# Editing an antibody Fv against a YcfA-like protein

## The starting design

The target is a YcfA-like protein from Selenomonas artemidis, possibly a single domain of it. The binder is an antibody Fv with two chains, VH and VL.

Target sequence: MWMKKSELIKLLKKYGCTLVREGGNHEIWANKDDERFSVSRTKKEVPMPVVMKILKQAGIKDAGDDSI

Starting design: VH: QVQLQESGPGLVKPSETLSLTCTVSGGSVNSIFYHWGWIRQPPGKGLEWIGSIYRSKYTSYNPSLKSRVTISVDTSKNQFSLKMNSMTAADTAVYYCARHKYVFLDDPSGTVVGVFDYWGQGTLVTVSS VL: QSALTQPPSVSGAPGQRVAISCTGSSANIGAGYDVHWYQQLPRTAPKLLIYGNSNRASGVPDRFSGSQSGTSASLVITGLQPEDEADYFCQSAEDDGRIVVFGTGTKVTVL

Computed backbone of the complex, before any changes:
């Protein structure tokens, strides 16, 4: 499973994340608490495991999440 | 808690199109956290993943079925659907809808895996003339 | 279409140990995609049992354990109970997680 990077970027902005700087292969973002995380600059499609890691680093959580 | 329920015809004629709908309650089909999948099981046989959809846009299909399968979402009804063209007797199966959840493992590298945590009860589809 | 290969059936007496193999390829288990296991009781939907090779889902007894090596995985049931009589399916992934693959299924019979 996957999504477009452009849609992931829209989600990050919607949830208050900001682009801090661009590196060679990675962009550096900050969440609402100014915590930094990286997103691949060159990949247009993002596998869902990577999306989930980025959402977690962005502080975007499923409030209704239950354990498996 | 999330619940899924399949609906649709139990009998389909050969060469016709199967159309099934899964109604989701206790959660949103447009969630940013979950994919929504269709899995089938021929009587007395194993499970076969048909495909999954994310947020009405992003589909992934079993390569062996891709040419005749379409999965779609209706956010206004909180439903997702399966269409399968050119049905044959080999397509007789119980059809399940399921939620695809991504789970963080408790390991140093932060591994994320995808599992099917909520399933519908299943609906038998028989292909017979 | 790809499938993970499982023995069609295994059996054991109450209290015994059974093992179920799940054989994949370099495209799935051998590429490092984790293995998950589902229990399907008669006339019910599958239920998640093991995820990430060896982690038990909530409420699963510790007599169920999973492991992975090379291109294969194994589910082991120790202290076999009558209620363990069910079908068991493994699951993995391919193609950067874009494709889901299931095993062919194993019927466990308690003698």
């Amino acid at each position: 499973m996957w999504m477009k990077k452009s849609e992931l970027i829209k989600l990050l902005k919607k949830y208050g994340c900001t682009l801090v700087r661009e590196g060679g292969n990675h962009e550096i973002w900050a969440n609402k608490d100014d915590e930094r995380f990286s997103v691949s600059r060159t990949k247009k499609e993002v596998p869902m495991p990577v999306v989930m890691k980025i959402l977690k680093q962005a502080g975007i959580k499923d409030a209704g999440d239950d354990s498996i | 808690q999330v619940q899924l329920q399949e609906s649709g015809p139990g009998l389909v004629k050969p060469s016709e199109t199967l159309s099934l709908t899964c109604t989701v309650s206790g959660g949103s089909v447009n969630s940013i956290f979950y994919h929504w999948g269709w899995i089938r099981q021929p009587p007395g046989k194993g499970l076969e993943w048909i495909g999954s959809i994310y947020r009405s846009k992003y589909t992934s299909y079993n390569p062996s079925l891709k040419s005749r399968v379409t999965i779609s979402v209706d956010t206004s009804k909180n439903q997702f659907s399966l269409k399968m063209n050119s049905m044959t007797a080999a397509d007789t199966a119980v059809y399940y809808c399921a939620r695809h959840k991504y789970v963080f493992l408790d390991d140093p590298s932060g591994t994320v895996v995808g599992v099917f945590d909520y399933w519908g009860q299943g609906t038998l589809v028989t292909v017979s003339s | 279409q790809s499938a993970l290969t499982q023995p069609p059936s295994v059996s054991g007496a109450p209290g015994q140990r059974v093992a179920i193999s799940c054989t994949g390829s370099s495209a799935n288990i051998g590429a490092g995609y984790d293995v998950h296991w589902y229990q399907q009781l008669p006339r019910t939907a599958p239920k998640l049992l093991i995820y990430g090779n060896s982690n038990r889902a909530s409420g699963v007894p510790d007599r169920f354990s999973g492991s992975q090596s090379g291109t294969s995985a194994s589910l082991v049931i120790t202290g076999l109970q009558p209620e363990d009589e069910a079908d068991y399916f493994c699951q993995s992934a391919e193609d950067d997680g874009r494709i889901v693959v299931f095993g062919t299924g194993t019927k466990v019979t308690v003698l």

All structures here are computed, and every effect on binding is a judgment drawn from a model's assessment of the interface, with nothing measured. Residues are numbered sequentially along each chain, and binder residues carry the label VH or VL.

Target M1 lies among VH H35, W49, S52, H100 and Y102. From CDR-H3, VH Y102, F104 and V112 cover a target helix bearing M48, P49, M52, K53 and K56. In CDR-H1, VH I32 rests on target L11 and Y15, while VH F33 and Y34 meet the target loop from I60 to D62. Both chains touch target I68. Salt bridges join VH K57 to target E7, VH K101 to target D65, and VL R98 to target E45.

Each step edits the current lead, the best design so far, beginning with this one.

## Step 1: VH G110S and VH D117S

Both positions are in CDR-H3. VH G110 makes a backbone hydrogen bond to target K53, and VH D117 only grazes target I68.

Predicted affinity following these edits turns out about the same, so the starting design remains the current lead.

VH S110 has no stable contact, and VH S117 still grazes target I68. Contacts with target K53 and D66 are lost, while salt bridges form from VH R55 to target E7 and from VH R99 to target D65. The gains and losses may cancel.

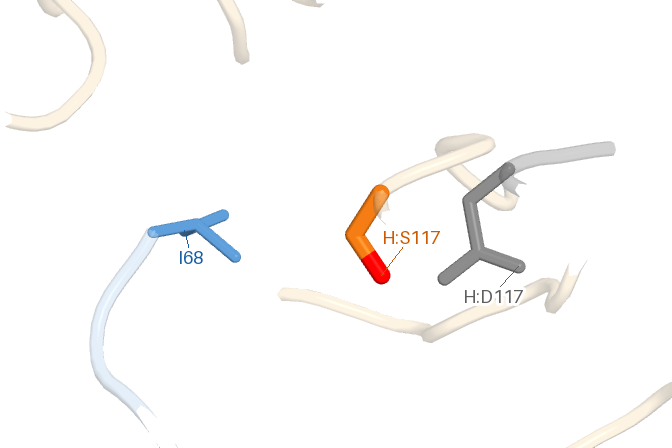
VH D117S beside target I68, with the old side chain in gray, the new one in orange and the target in blue. Only one of the repeated predictions is pictured each time, with dashes for its possible hydrogen bonds; the text counts only contacts that most of the models share.

## Step 2: VH H35N

VH H35, in CDR-H1, lies against target M1 and M48.

What this edit does to predicted binding is strengthen it, and the variant becomes the current lead.

VH N35 touches only target M48 in this model, and VH V112 slips off target K53, so added contacts do not explain the gain. A small neutral amide may fit beside the methionines more easily than a histidine ring.

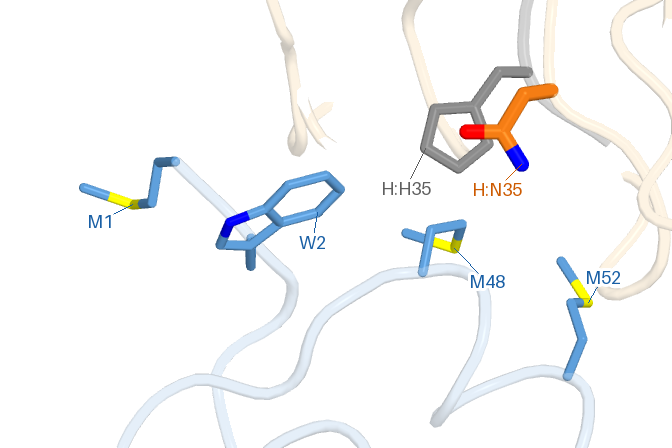
VH H35N with target M1, W2, M48 and M52.

## Step 3: VH H100L and VL A57P

In the current lead, VH H100 of CDR-H3 has no consistent target contact. VL A57 of CDR-L2 just reaches target I68.

Under these edits, predicted binding is better. Both join VH H35N in the current lead.

VL P57 now sits against target I68, although VL S58 loses its backbone hydrogen bond to that residue. VH L100 makes no stable contact, but VH Y58 gains one with target M1. Proline may offer the isoleucine more nonpolar surface, and leucine may suit the surroundings of target M1. Neither edit can take the credit alone.

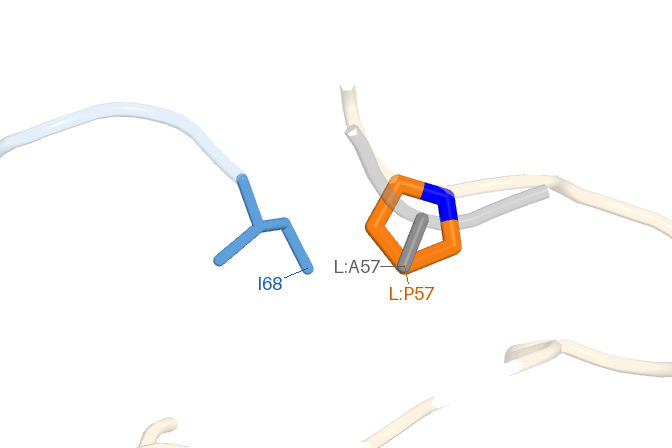
VL A57P beside target I68.

## Step 4: VH S109L

VH S109, in CDR-H3, forms a backbone hydrogen bond with target K53.

Here is what the edit does to this binder: it leaves predicted affinity about where it was. The current lead keeps its serine.

VH L109 only brushes target K53. The larger side chain apparently finds nothing to cover, and the hydrogen bond seems dispensable.

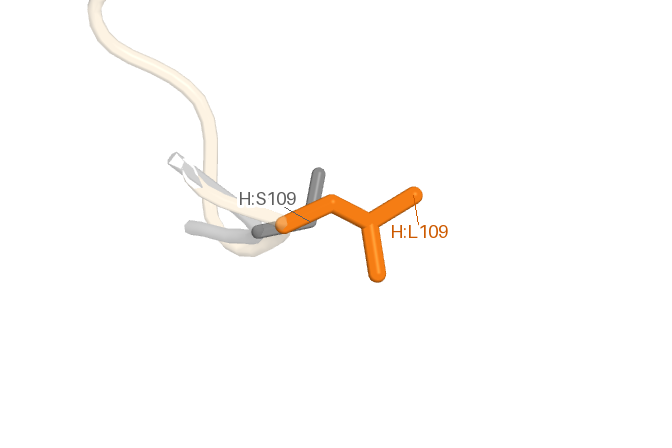
VH S109L, with no target residue near enough to draw.

## Step 5: VH S109L and VL V100I

VH S109, with its backbone bond to target K53, again becomes leucine. The accompanying edit enlarges VL V100 in CDR-L3, which has no regular contact with the target.

The computational call on this pair is no real difference, and neither edit is kept.

This time VH L109 retains the backbone bond, while VL I100 makes no lasting contact. Similar outcomes with and without that bond support the idea that it contributes little.

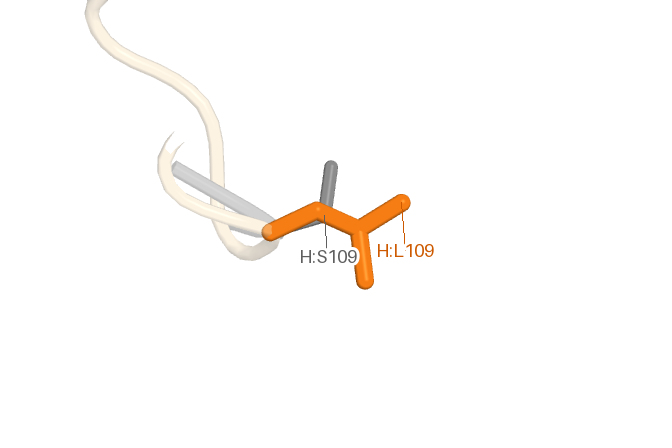
VH S109L in the paired variant, with no target residue within drawing distance.

## Step 6: VH T111S and VL Y33N

Neither VH T111 in CDR-H3 nor VL Y33 in CDR-L1 touches the target consistently.

Shrinking both has essentially no effect on predicted binding, so the current lead stands.

The new residues also lack stable contacts. Elsewhere, VH F33 gains target L55 and VL L48 gains target I68, while some contacts with target M1, P47 and K53 drop away. The edited side chains probably lie outside the working interface.

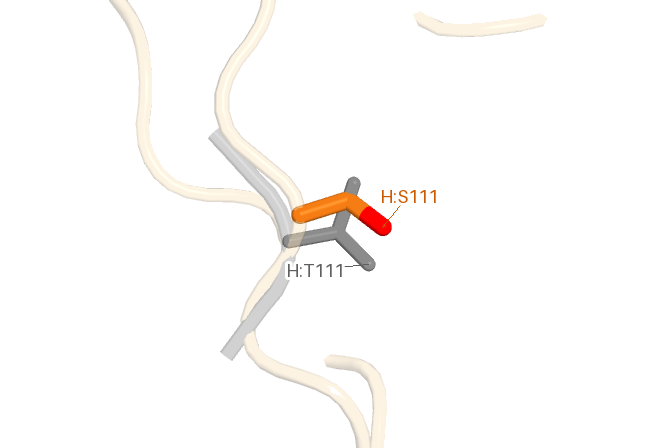
VH T111S, with no target residue close enough to show.

## Step 7: VH Y102E and VL R98Y

VH Y102, in CDR-H3, covers target M48, P49 and M52. VL R98, in CDR-L3, lies along target M1 and W2.

Predicted affinity following these edits turns out far lower, and both are discarded.

The model cannot place this variant reliably, so its contacts are unknown. Putting a charged glutamate where an aromatic ring covered three nonpolar residues is a plausible cause, but the VL edit may contribute too.

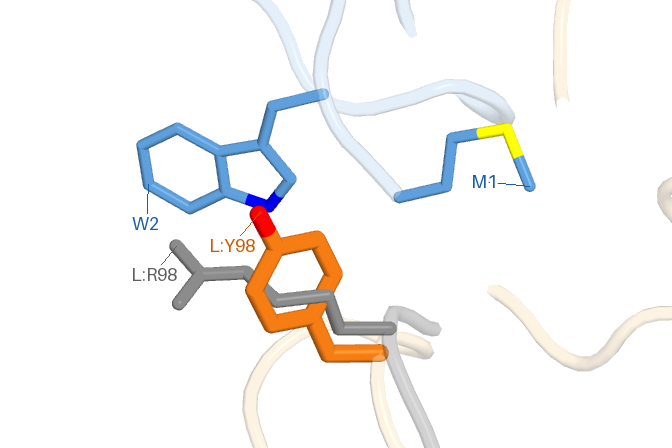
VL R98Y with target M1 and W2, shown with the variant laid onto the earlier design's pose.

## Step 8: VH K101Y and VL D96F

VH K101, in CDR-H3, forms a salt bridge with target D65 and rests on target I68. VL D96, in CDR-L3, contacts target W2 and P47.

What the pair does to modelled binding is weaken it. The current lead is unchanged.

VL F96 keeps the same partners, but VH Y101 only skims target D65, S67 and I68. VH Y34 also lets go of target D62, and VH N35 of target M1, despite new contacts elsewhere with target I60 and K56. Losing a positive charge beside the target's acidic tail is a likely cost, though the two edits are not separated.

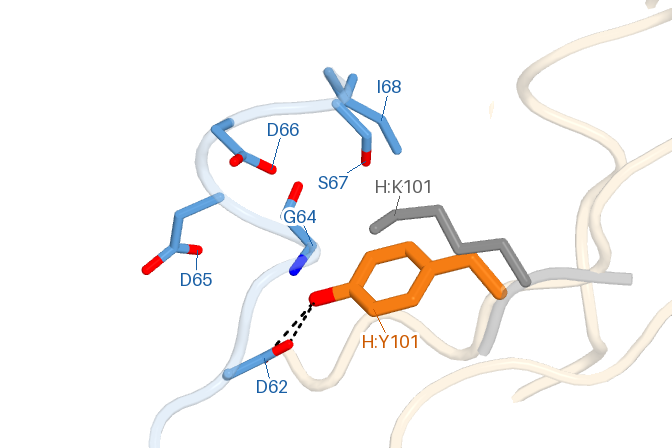
VH K101Y with target D62 and the stretch from G64 to I68.

## Step 9: VH I53A and VL R98Y

VH I53, in CDR-H2, makes only glancing contact with target M1. VL R98 lies against target M1 and W2.

Under these edits, binding is predicted to be worse, and neither is carried forward.

Both new residues keep those contacts, and the only loss is the packing of VH Y34 against target D62, so the contacts explain little. Alanine may support CDR-H2 less well, or the arginine's charge may matter. VL R98Y appears here with a milder penalty than in step 7, which suggests that VH Y102E added to that larger loss.

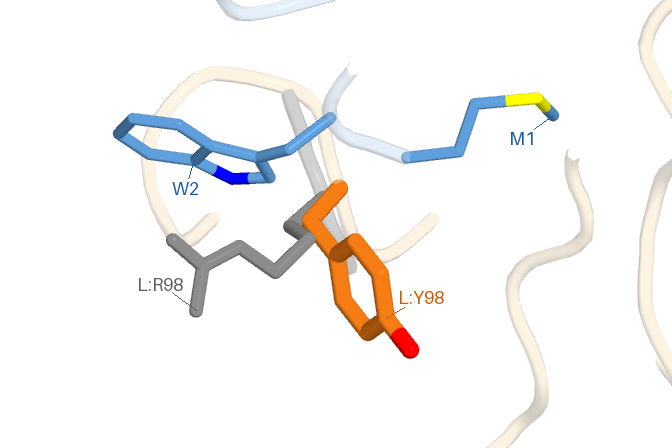
VL R98Y beside target M1 and W2.

## Step 10: VL Y33N

VL Y33, which has no stable target contact, is now edited alone.

Here is what that does to the binder: it keeps computed affinity roughly unchanged. The edit is not retained.

VL N33 likewise stays off the target. VL S58 regains its backbone bond to target I68, while CDR-L3 loses contacts with target P47 and M1. As in step 6, this tyrosine seems to matter little.

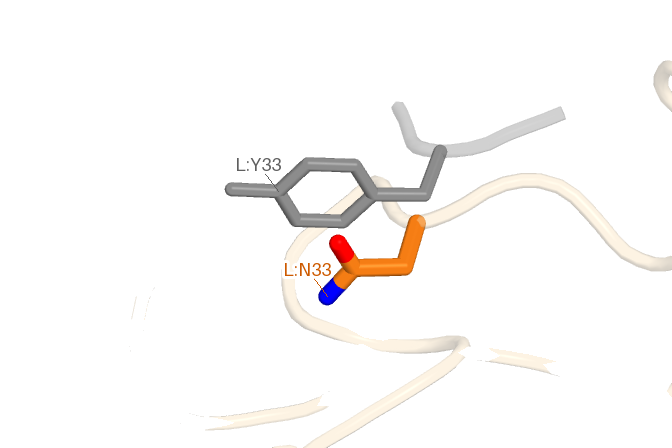
VL Y33N, with no target residue near enough to appear.

## Step 11: VL D95G

VL D95, in CDR-L3, lightly touches target W2.

The call on removing its side chain is no appreciable difference in predicted binding, so the current lead stays.

VL G95 has no steady partner. VL D96 gains a backbone hydrogen bond to target W2 and VL R98 a salt bridge to target E45, while contacts with target P47, M48 and K53 are lost. Glycine may let the loop settle into a different but comparable arrangement.

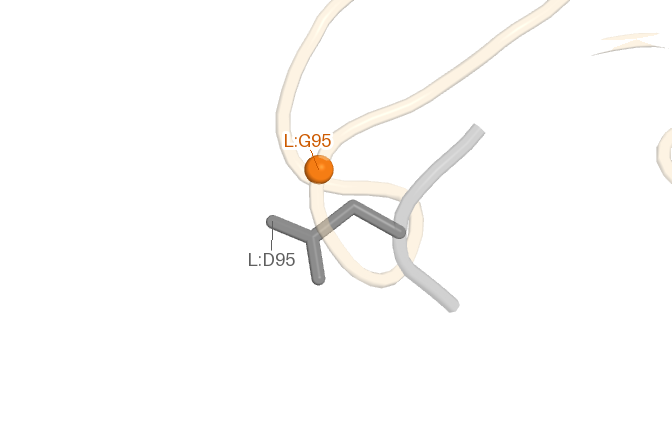
VL D95G, with no target residue in drawing range.

## Step 12: VL A93V and VL V100I

Both edits enlarge nonpolar side chains in CDR-L3. Neither VL A93 nor VL V100 has a persistent target contact.

The pair improves predicted binding, and both edits enter the current lead.

VL I100 now reaches target M1, while VL V93 stays off the target. VH W49 and S52 take over from VH Y54 and Y58 against target M1, VH T59 gains a backbone bond to target W2, and VH N35 leaves target M48. In step 5, VL V100I brought neither this contact nor a gain. The valine may therefore help position the isoleucine, although VL A93V is not tested alone.

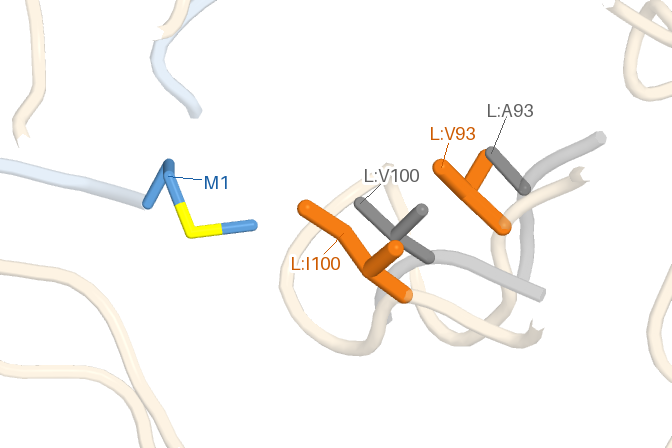
VL V100I and VL A93V with target M1.

## Step 13: VH F104Y

VH F104, in CDR-H3, lies across M52, K53 and K56 of the target helix.

Modelled affinity following the edit turns out about the same, and the current lead keeps phenylalanine.

VH Y104 retains only target K56. VH S109 gains a backbone bond to target K53, while VH I32 loses target L55 and VH Y58 loses target E7. The site seems to tolerate a hydroxyl without benefiting from it.

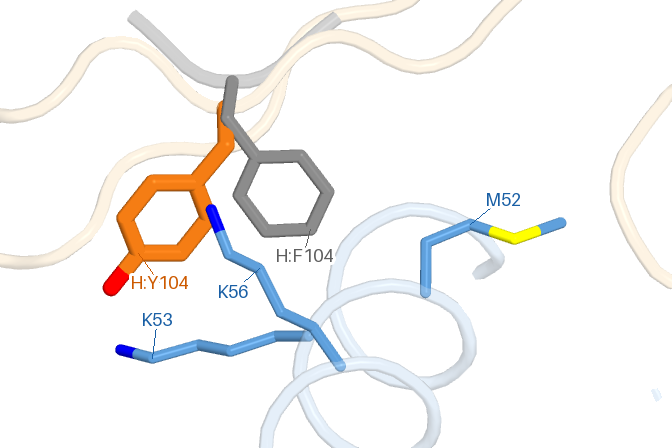
VH F104Y with target M52, K53 and K56.

## Step 14: VH F33V and VH F104L

VH F33, in CDR-H1, spans target I60, K61 and D62. VH F104 covers target M52, K53 and K56.

What replacing both rings does to predicted binding is weaken it, so both phenylalanines stay.

VH V33 reaches only target D62, and VH L104 only target K56. VH I32 trades target L11 and L55 for I60. The hydrogen bond from VH Y34 moves from target D62 to D65, and VH S31 bonds to target D62 instead. Because VH Y104 shed the same helix contacts without penalty, suspicion leans toward VH F33V, but a need for a ring at VH 104 remains possible.

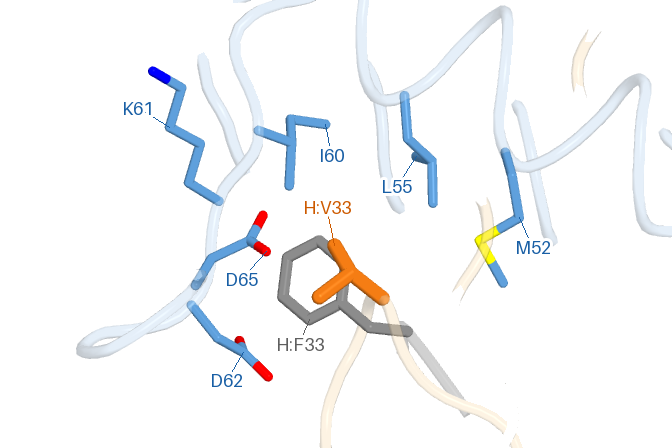
VH F33V with target M52, L55, I60, K61, D62 and D65.

## Step 15: VL G97L

VL G97, in CDR-L3, has only marginal contact with target M1.

Under this edit, predicted binding is essentially unaffected, and the current lead is retained.

VL L97 meets target P47 and P49 and forms a backbone hydrogen bond with target M1. Meanwhile, target M1 shifts from VH W49 and S52 back to VH Y54 and Y58. That rearrangement may offset what the leucine adds.

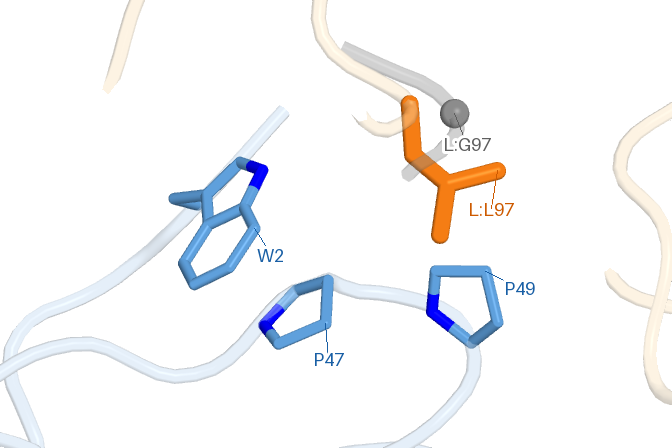
VL G97L with target W2, P47 and P49.

## The final design

The best design is the one from step 12, carrying VH H35N and H100L with VL A57P, A93V and V100I. It is predicted to bind far better than the starting design, and its interface is modelled with confidence.

Final design: VH: QVQLQESGPGLVKPSETLSLTCTVSGGSVNSIFYNWGWIRQPPGKGLEWIGSIYRSKYTSYNPSLKSRVTISVDTSKNQFSLKMNSMTAADTAVYYCARLKYVFLDDPSGTVVGVFDYWGQGTLVTVSS VL: QSALTQPPSVSGAPGQRVAISCTGSSANIGAGYDVHWYQQLPRTAPKLLIYGNSNRPSGVPDRFSGSQSGTSASLVITGLQPEDEADYFCQSVEDDGRIIVFGTGTKVTVL

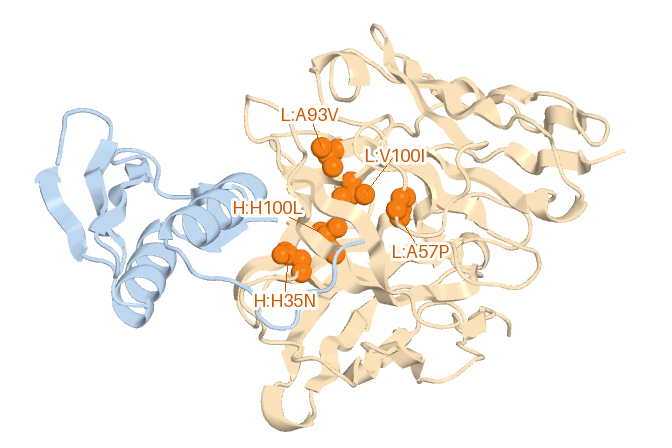
The final complex, with the target in pale blue, the binder in pale orange and the side chains that differ from the start as orange spheres.

## What this target wants from a binder

The predictions favor a close, largely nonpolar fit around target M1. In the final model, the small amide of VH N35 and the aliphatic VH L100 and VL I100 all touch it, alongside VH W49, S52, S60 and Y102. VL V93 may help indirectly. Of the retained edits, only VH H35N shows a benefit in isolation.

On the target helix, the favored designs keep aromatic side chains: tyrosine at VH 102, and phenylalanine or tyrosine at VH 104. Along the target's tail, they keep the ring of VH F33 over I60 to D62, a hydrogen bond from VH Y34 to target D62, and the positive VH K101 at target D65. VL P57, VL Y51 and VH V103 supply nonpolar surface for target I68.

The predictions argue against an acid at VH 102, tyrosine in place of VH K101 or VL R98, and removing both rings at VH 33 and 104, though each warning comes from paired edits. Every variant with weaker predicted binding and a reliable pose also loses some contact between VH Y34 and target D62, so that pairing looks worth preserving. Extra bulk at VH 109 or VL 97, like trimming VL 33 or 95, brings no predicted gain.